# Designing a minibinder for elongation factor Ts

The target is elongation factor Ts from Bacteroidales.

Target sequence: MAIALADIKKLRDMTSAGMMDCKKALEEAEGDFKRAVEILREKGKSTLAKRGDNETTQGAVLSRVNGGKAILVCLGCETDFVAATPDFKTLAASIADTAIAEFPADLEALKAAKAADGYSLDENITNQAGKTGEKHVLAY

Starting minibinder: NLELIIYMGEEPIRMIINEKELGKLSAKVEARIRKANEGEKIKILGISPSKDYITFEVERPDGKKEELKDKA

Computed backbone of the complex, before any changes:
């Protein structure tokens, strides 16, 4: 079964998953794009469920200011290794940037808000948890 | 002065704050998270800044809730 690079890139663009994970999901789905998206989402959800009792003992606290408004967000994870990665810091910054841009009323509205990449913050957090194998929690 | 929303827990924390105080608050929140990581296994439920103190509402592993005060 041949998995085209274009399909892998399309899946990556939709899910923010890594290229290898996208390739594996398409292979498991035997090329079925909708099935591959479900596989990636279930992996992320399975990681969060399996790690749900784990302590999120590391993380980042970010603030943003714009035009008389300010936000403060906390993104937690399990280890200082993940917290130090560029990918974690980029995700935390994306959350903060989205929060100050949209100024959502509560945490659920923030999680549902679309980041600059077009995916919701909840989707991006779920994908990051799947990539690292660590629980991630917004608002610690 | 800034209208601040802190996205924590089920209810956001809202307050008026200046930029200097926002920097102090952010640092105190980060410090409290680190203390929870290194010894005290607590869950932060809320943050209440005042002139003299920043009060953290916390839940301990046994489910008991408590207030911890850090000097501002």
């Amino acid at each position: 079964m041949a998995i085209a690079l274009a399909d892998i890139k399309k899946l990556r663009d939709m899910t923010s998953a890594g290229m290898m994970d996208c390739k594996k999901a398409l292979e498991e789905a035997e090329g079925d794009f909708k099935r591959a998206v479900e596989i990636l989402r279930e992996k992320g959800k399975s990681t969060l469920a399996k790690r749900g009792d784990n302590e999120t003992t590391q993380g980042a606290v970010l603030s943003r200011v714009n035009g008389g408004k300010a936000i403060l967000v906390c993104l937690g994870c399990e280890t200082d290794f993940v917290a130090a990665t560029p990918d974690f810091k980029t995700l935390a910054a994306s959350i903060a940037d989205t929060a100050i841009a949209e100024f959502p009323a509560d945490l659920e509205a923030l999680k549902a808000a679309k980041a600059a990449d077009g995916y919701s913050l909840d989707e991006n957090i779920t994908n990051q948890a799947g990539k690292t194998g660590e629980k991630h929690v917004l608002a610690y | 002065n800034l209208e601040l929303i802190i996205y924590m827990g089920e209810e956001p924390i809202r307050m008026i704050i200046n930029e200097k105080e926002l920097g102090k608050l952010s640092a105190k929140v980060e410090a409290r998270i680190r203390k929870a990581n290194e010894g005290e296994k607590i869950k932060i439920l809320g943050i209440s800044p005042s002139k003299d103190y920043i009060t953290f509402e916390v839940e301990r592993p046994d489910g008991k809730k408590e207030e911890l005060k850090d000097k501002a």

All structures and effects of substitutions described here were predicted by computer, not measured.

## 1. Leu22Met

The binder's Leu22, in its first helix, rested against target Ser63. With methionine there, the candidate ranked about level with the starting design, which remained the current lead. Met22 met target Ala70 instead, apparently trading one modest contact for another.

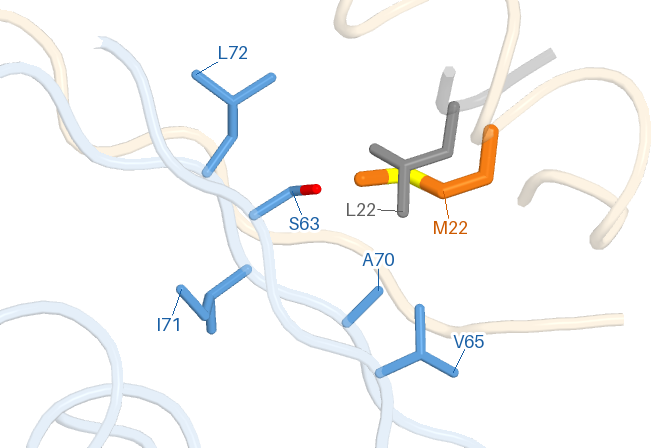
Leu22Met near target Ser63 and Ala70, with the old side chain gray, the new one orange and target residues blue. Here and below, any dashes link polar atoms that lie close in one sampled model; a bond that most other predictions lack is treated as absent in the text.

## 2. Tyr7Ile

Binder loop residue Tyr7 touched target Ile71, Val73, Pro104, Asp106, Leu107 and Leu110, and hydrogen-bonded to the backbones of Leu72 and Pro104. Isoleucine left the ranking essentially unchanged. It kept the Leu72 bond and contact with Pro104, Leu107 and Leu110, suggesting that a smaller hydrophobic residue could serve this patch.

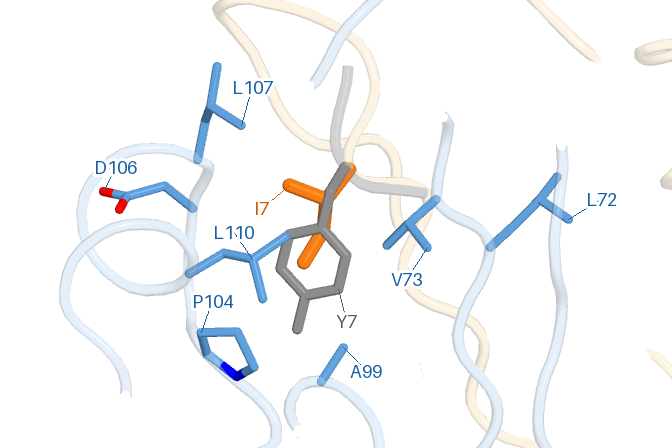
Tyr7Ile among target Leu72, Pro104, Leu107 and Leu110.

## 3. Ile33Val

In the binder's helix, Ile33 leaned on target Tyr140. Shortening it to valine made no real difference to the ranking. Val33 touched both Tyr140 and target Val61, so the missing methyl group seemed dispensable.

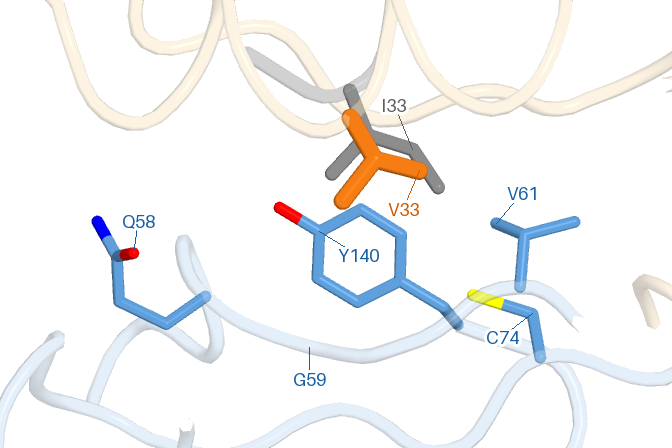
Ile33Val beside target Val61 and Tyr140.

## 4. Asn37Met and Thr55Ile

The binder's helical Asn37 hydrogen-bonded to target Tyr140 and the Thr57 backbone, while its strand residue Thr55 had no lasting target contact. This candidate ranked alongside the current lead and was set aside. Met37 lay against target Thr57, Gln58 and Tyr140, perhaps offsetting the lost hydrogen bonds, and Ile55 stayed out of the interface.

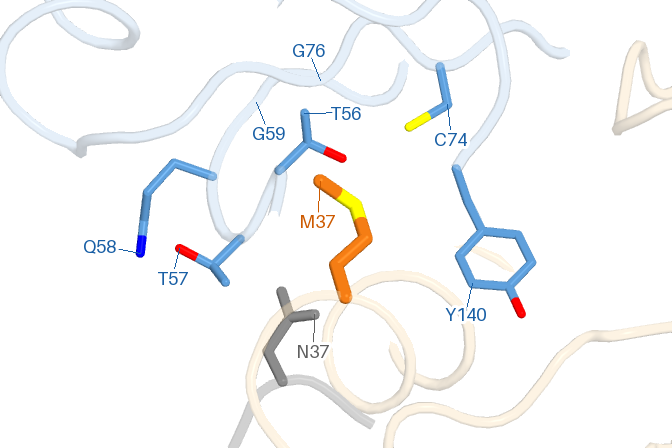
Asn37Met near target Thr57, Gln58 and Tyr140, with the old binder superposed on the new pose.

## 5. Leu22Phe

Phenylalanine replaced the binder leucine that touched target Ser63. The ranking hardly moved. The ring spread across target Ser63, Val65, Ala70 and Leu72, but this broader coverage brought no evident benefit.

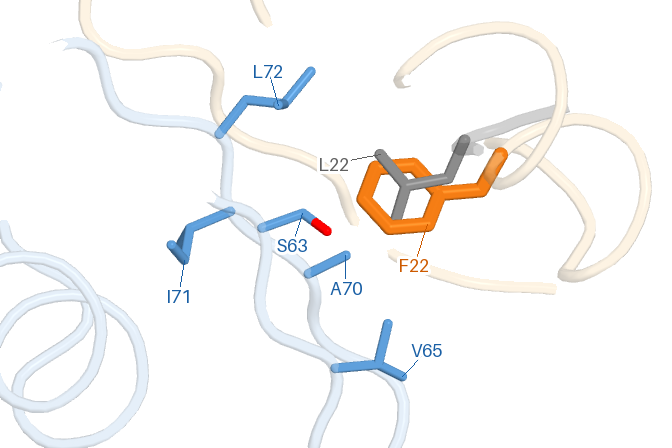
Leu22Phe against target Ser63, Val65, Ala70 and Leu72.

## 6. Arg14Ala

From the binder's second strand, Arg14 hydrogen-bonded to the backbone of target Ala105. Alanine was predicted to leave the complex about as stable. It made no persistent target contact, implying that the bond contributed little.

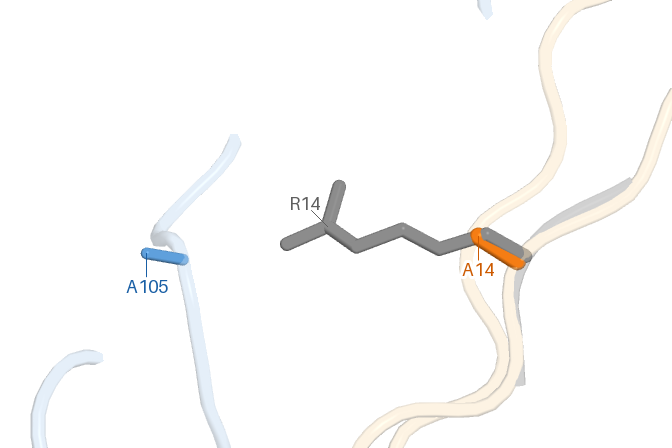
Arg14Ala near target Ala105.

## 7. Gly9Pro

Gly9, in a binder loop, only grazed target Leu107 and Ala139. The proline candidate ranked higher and became the current lead. Pro9 settled against Ala139, while binder Ile6, Met8 and Val29 gained contact with target Tyr140. Proline restricts the backbone, so it may have steadied the loop as well as adding nonpolar surface.

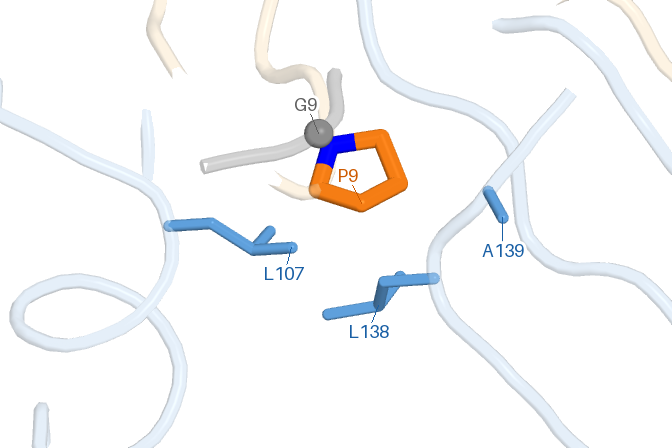
Gly9Pro beside target Leu107 and Ala139.

## 8. Asn37Met

In the Pro9 design, binder Asn37 hydrogen-bonded to target Thr57 and Gln58. Methionine, now introduced alone, was predicted to stabilize the complex and was carried forward. It touched Thr57, Gln58 and Tyr140, and binder Arg34 gained a bond to the target's Gly59 backbone. A flexible, nonpolar side chain probably suited the Tyr140 ring. The contrast with candidate 4 could reflect either the presence of Pro9 or the absence of Thr55Ile.

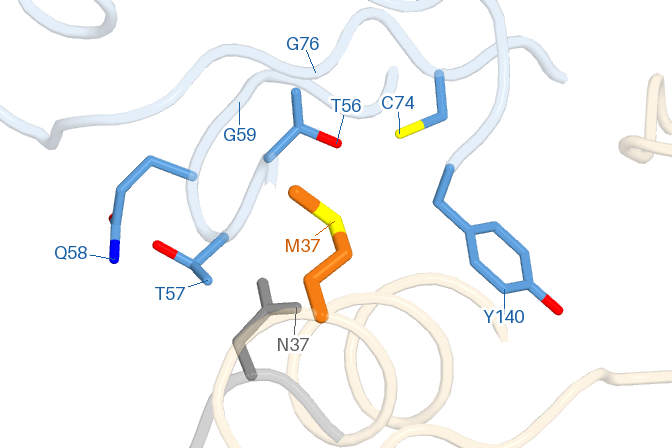
Asn37Met near target Thr57, Gln58 and Tyr140, with the earlier binder overlaid on the new pose.

## 9. Met37Tyr and Lys43Met

Binder Met37 contacted target Thr57, Gln58 and Tyr140, which Lys43 in the binder's third strand merely brushed. Together, the substitutions ranked worse. Tyr37 exchanged its packing with Tyr140 for a bond to that residue's backbone, Met43 reached target Asn54, and binder Ile44 lost its backbone bond to Tyr140. The rigid ring may have fitted poorly, though either substitution could be responsible.

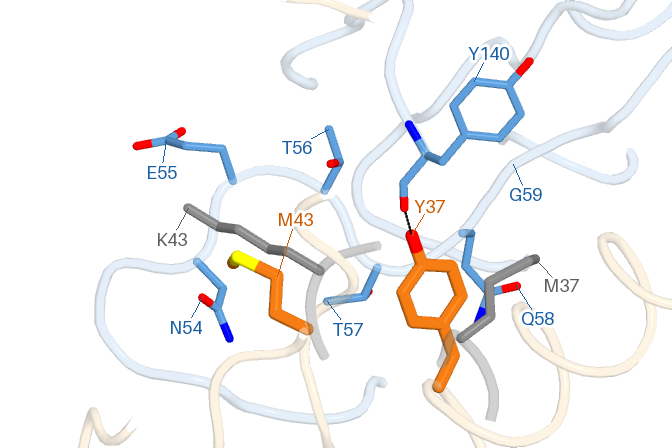
Met37Tyr and Lys43Met near target Asn54, Thr57 and Tyr140, with the old binder aligned to the new pose.

## 10. Met8Leu

The binder's loop residue Met8 lay against target Tyr140. Leucine ranked much the same, so methionine stayed. Leu8 only skimmed target Leu107, Ala139 and Tyr140, suggesting that close packing here mattered little.

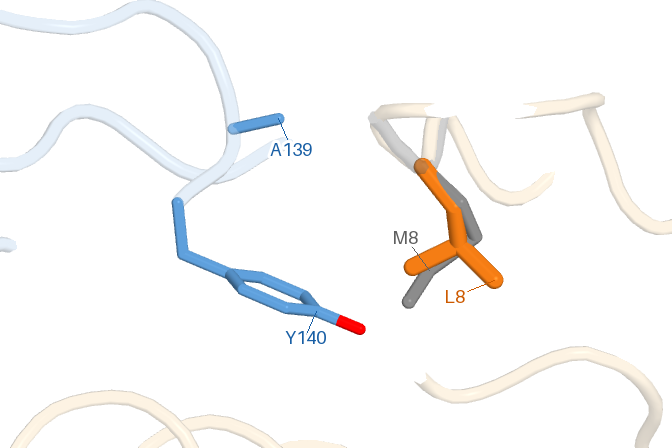
Met8Leu beside target Ala139 and Tyr140.

## 11. Glu30Ala

Glu30, on the binder's helix, touched target Val61. The alanine candidate was expected to be a weaker binder. Ala30 still reached Val61, but the hydrogen bonds from binder Arg34 to target Gly59 and binder Ile44 to target Tyr140 disappeared. Glutamate may have helped indirectly, perhaps by positioning Arg34 one helical turn away.

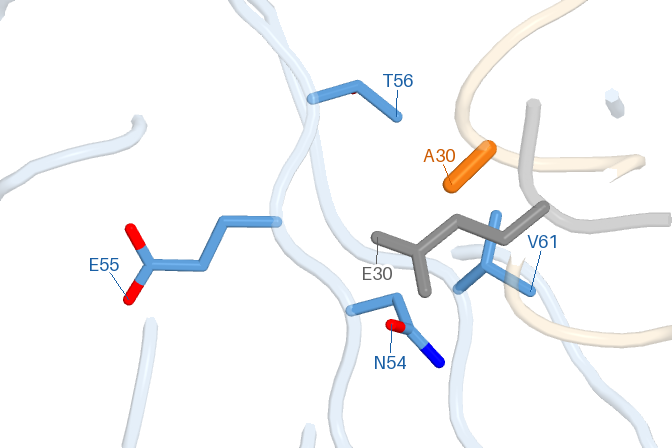
Glu30Ala near target Val61.

## 12. Glu57Leu

Glu57, in the binder's fourth strand, had no regular contact with the target. Leucine ranked on a par with it. Leu57 made no such contact either, which probably explains the indifference.

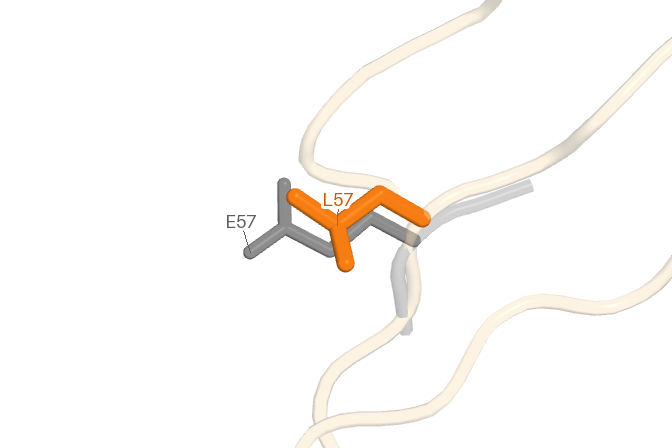
Glu57Leu, with no target residue close enough to draw.

## 13. Leu22Phe and Lys41Gln

In the current lead, binder Leu22 lightly touched target Val65 and Ala70, and loop residue Lys41 grazed target Glu55 and Thr57. The paired substitutions produced no clear shift in rank. Phe22 covered target Ser63, Val65 and Ala70, and Gln41 hydrogen-bonded to Glu55. Again, added contact did not translate into a predicted gain.

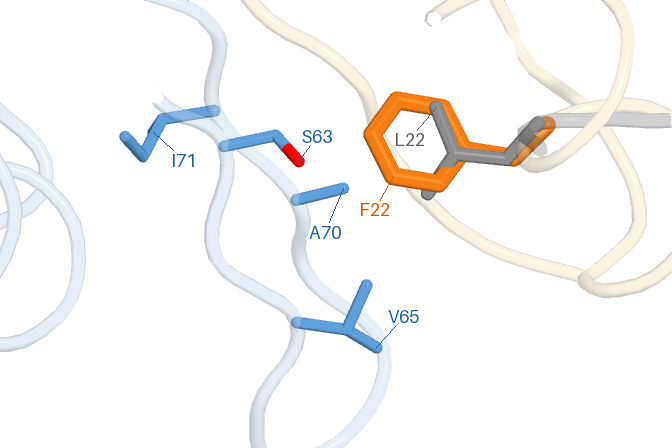
Leu22Phe near target Ser63, Val65 and Ala70.

## 14. Arg14Glu

This substitution reversed the charge of the binder arginine bonded to target Ala105. The candidate ranked far lower, and no reliable binding arrangement emerged. Since alanine had been tolerated earlier, the negative charge was a likelier cause than the lost bond, possibly through repulsion from target Asp106.

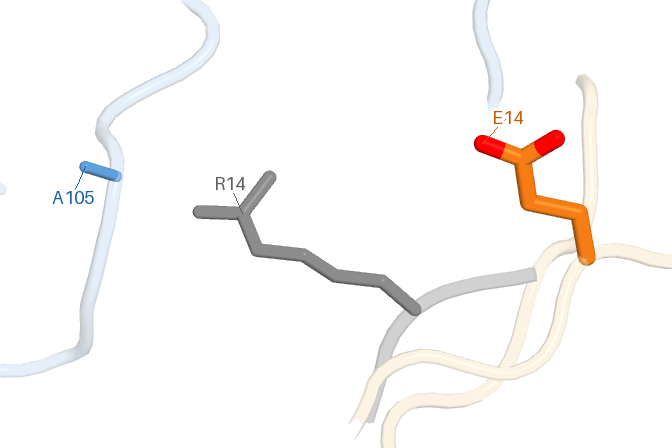
Arg14Glu near target Ala105, with the variant placed on the earlier design's pose.

## 15. Glu3Leu and Pro9Ala

Glu3, in the binder's first strand, formed backbone bonds with target Gly68 and Ala70 and touched Phe103, while binder Pro9 contacted target Ala139 and Tyr140. The pair was predicted to destabilize the complex greatly. Leu3 preserved the old contacts, but Ala9 made only glancing ones, and binder Ile44 lost its bond to Tyr140. Losing proline is a plausible cause given candidate 7, although Glu3Leu was never tested alone.

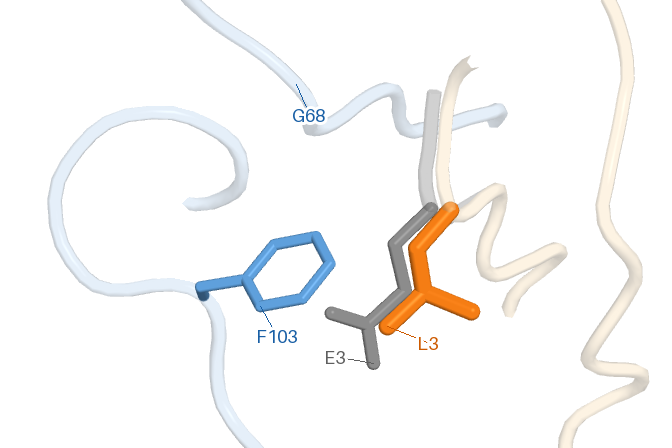
Glu3Leu beside target Gly68 and Phe103.

## 16. Glu38Arg and Ile42Tyr

The binder's helical Glu38 sat at the fringe of target Thr57 and Gln58, and its loop residue Ile42 at the fringe of Tyr140. This candidate was expected to be a stronger binder and became the current lead. Both new side chains remained just as peripheral, so the contacts did not explain the gain, and neither substitution could be credited individually.

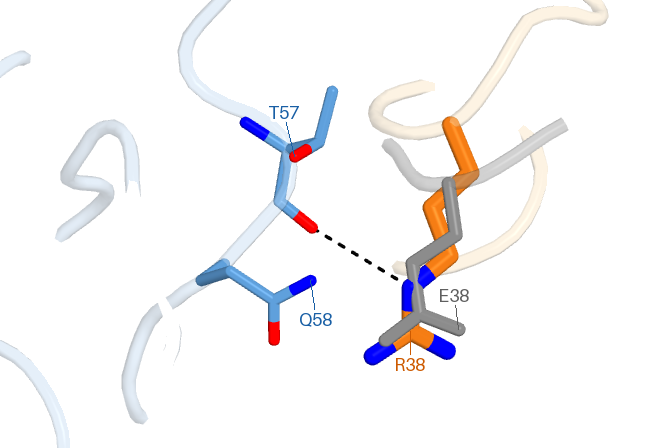
Glu38Arg near target Thr57 and Gln58.

## 17. Tyr7Val and Val29Phe

Binder Tyr7 occupied the target patch around Val73, Pro104 and Leu107, and Val29 on the binder's helix touched target Leu72. The candidate ranked much worse. Val7 lost target Ile71, Pro104 and Asp106, Phe29 added target Val61, and binder Ile33 and Met37 lost contact with target Cys74. Valine may have been too small where isoleucine had sufficed, or phenylalanine may have displaced the helix.

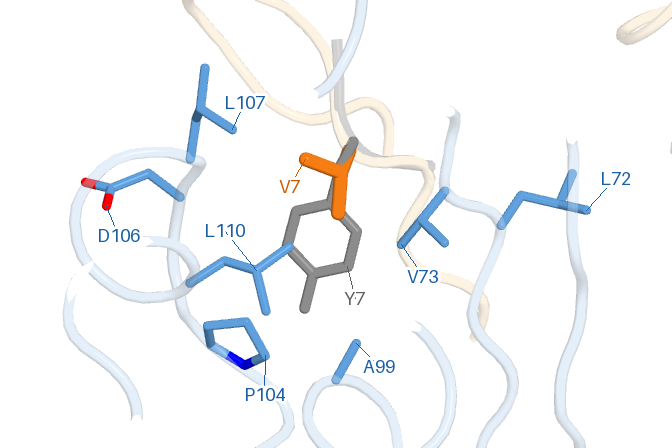
Tyr7Val among target Val73, Pro104, Leu107 and Leu110.

## What the predictions favor

The best design overall was candidate 16, carrying Gly9Pro, Asn37Met, Glu38Arg and Ile42Tyr. It ranked far higher than the starting design, and its interface was predicted with confidence.

Final sequence: NLELIIYMPEEPIRMIINEKELGKLSAKVEARIRKAMRGEKYKILGISPSKDYITFEVERPDGKKEELKDKA

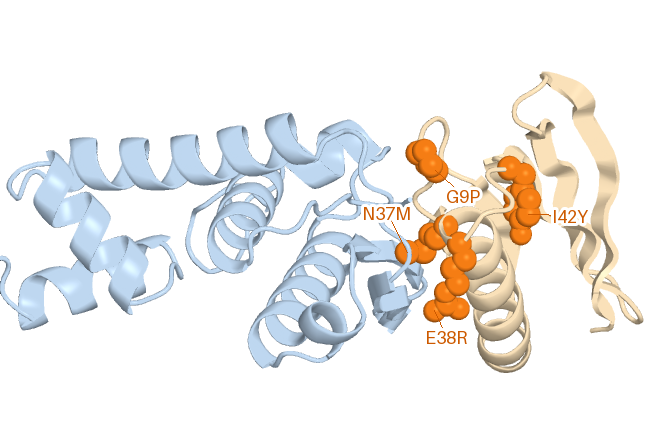
The final complex, with the target pale blue, the binder pale orange and side chains that differ from the start as orange spheres.

The modelled interface rests on backbone pairing between binder residues 3, 5 and 7 and target Gly68, Ala70 and Leu72. Position 7 appears to need a sizeable hydrophobic side chain, such as tyrosine or isoleucine, facing target Pro104, Leu107 and Leu110.

Around target Ala139 and Tyr140, the predictions favor proline at binder position 9, methionine at 37 alongside it, and isoleucine or valine at 33. They also favor keeping binder Glu30 and adopting Arg38 and Tyr42 as a pair. The backbone bond from binder Ile44 to Tyr140 looks worth preserving, since several lower-ranked candidates lost it.

The predictions argue against glutamate at binder position 14, and against the combinations Tyr37 with Met43, Leu3 with Ala9, and Val7 with Phe29. Extra bulk at position 22 offers no expected advantage.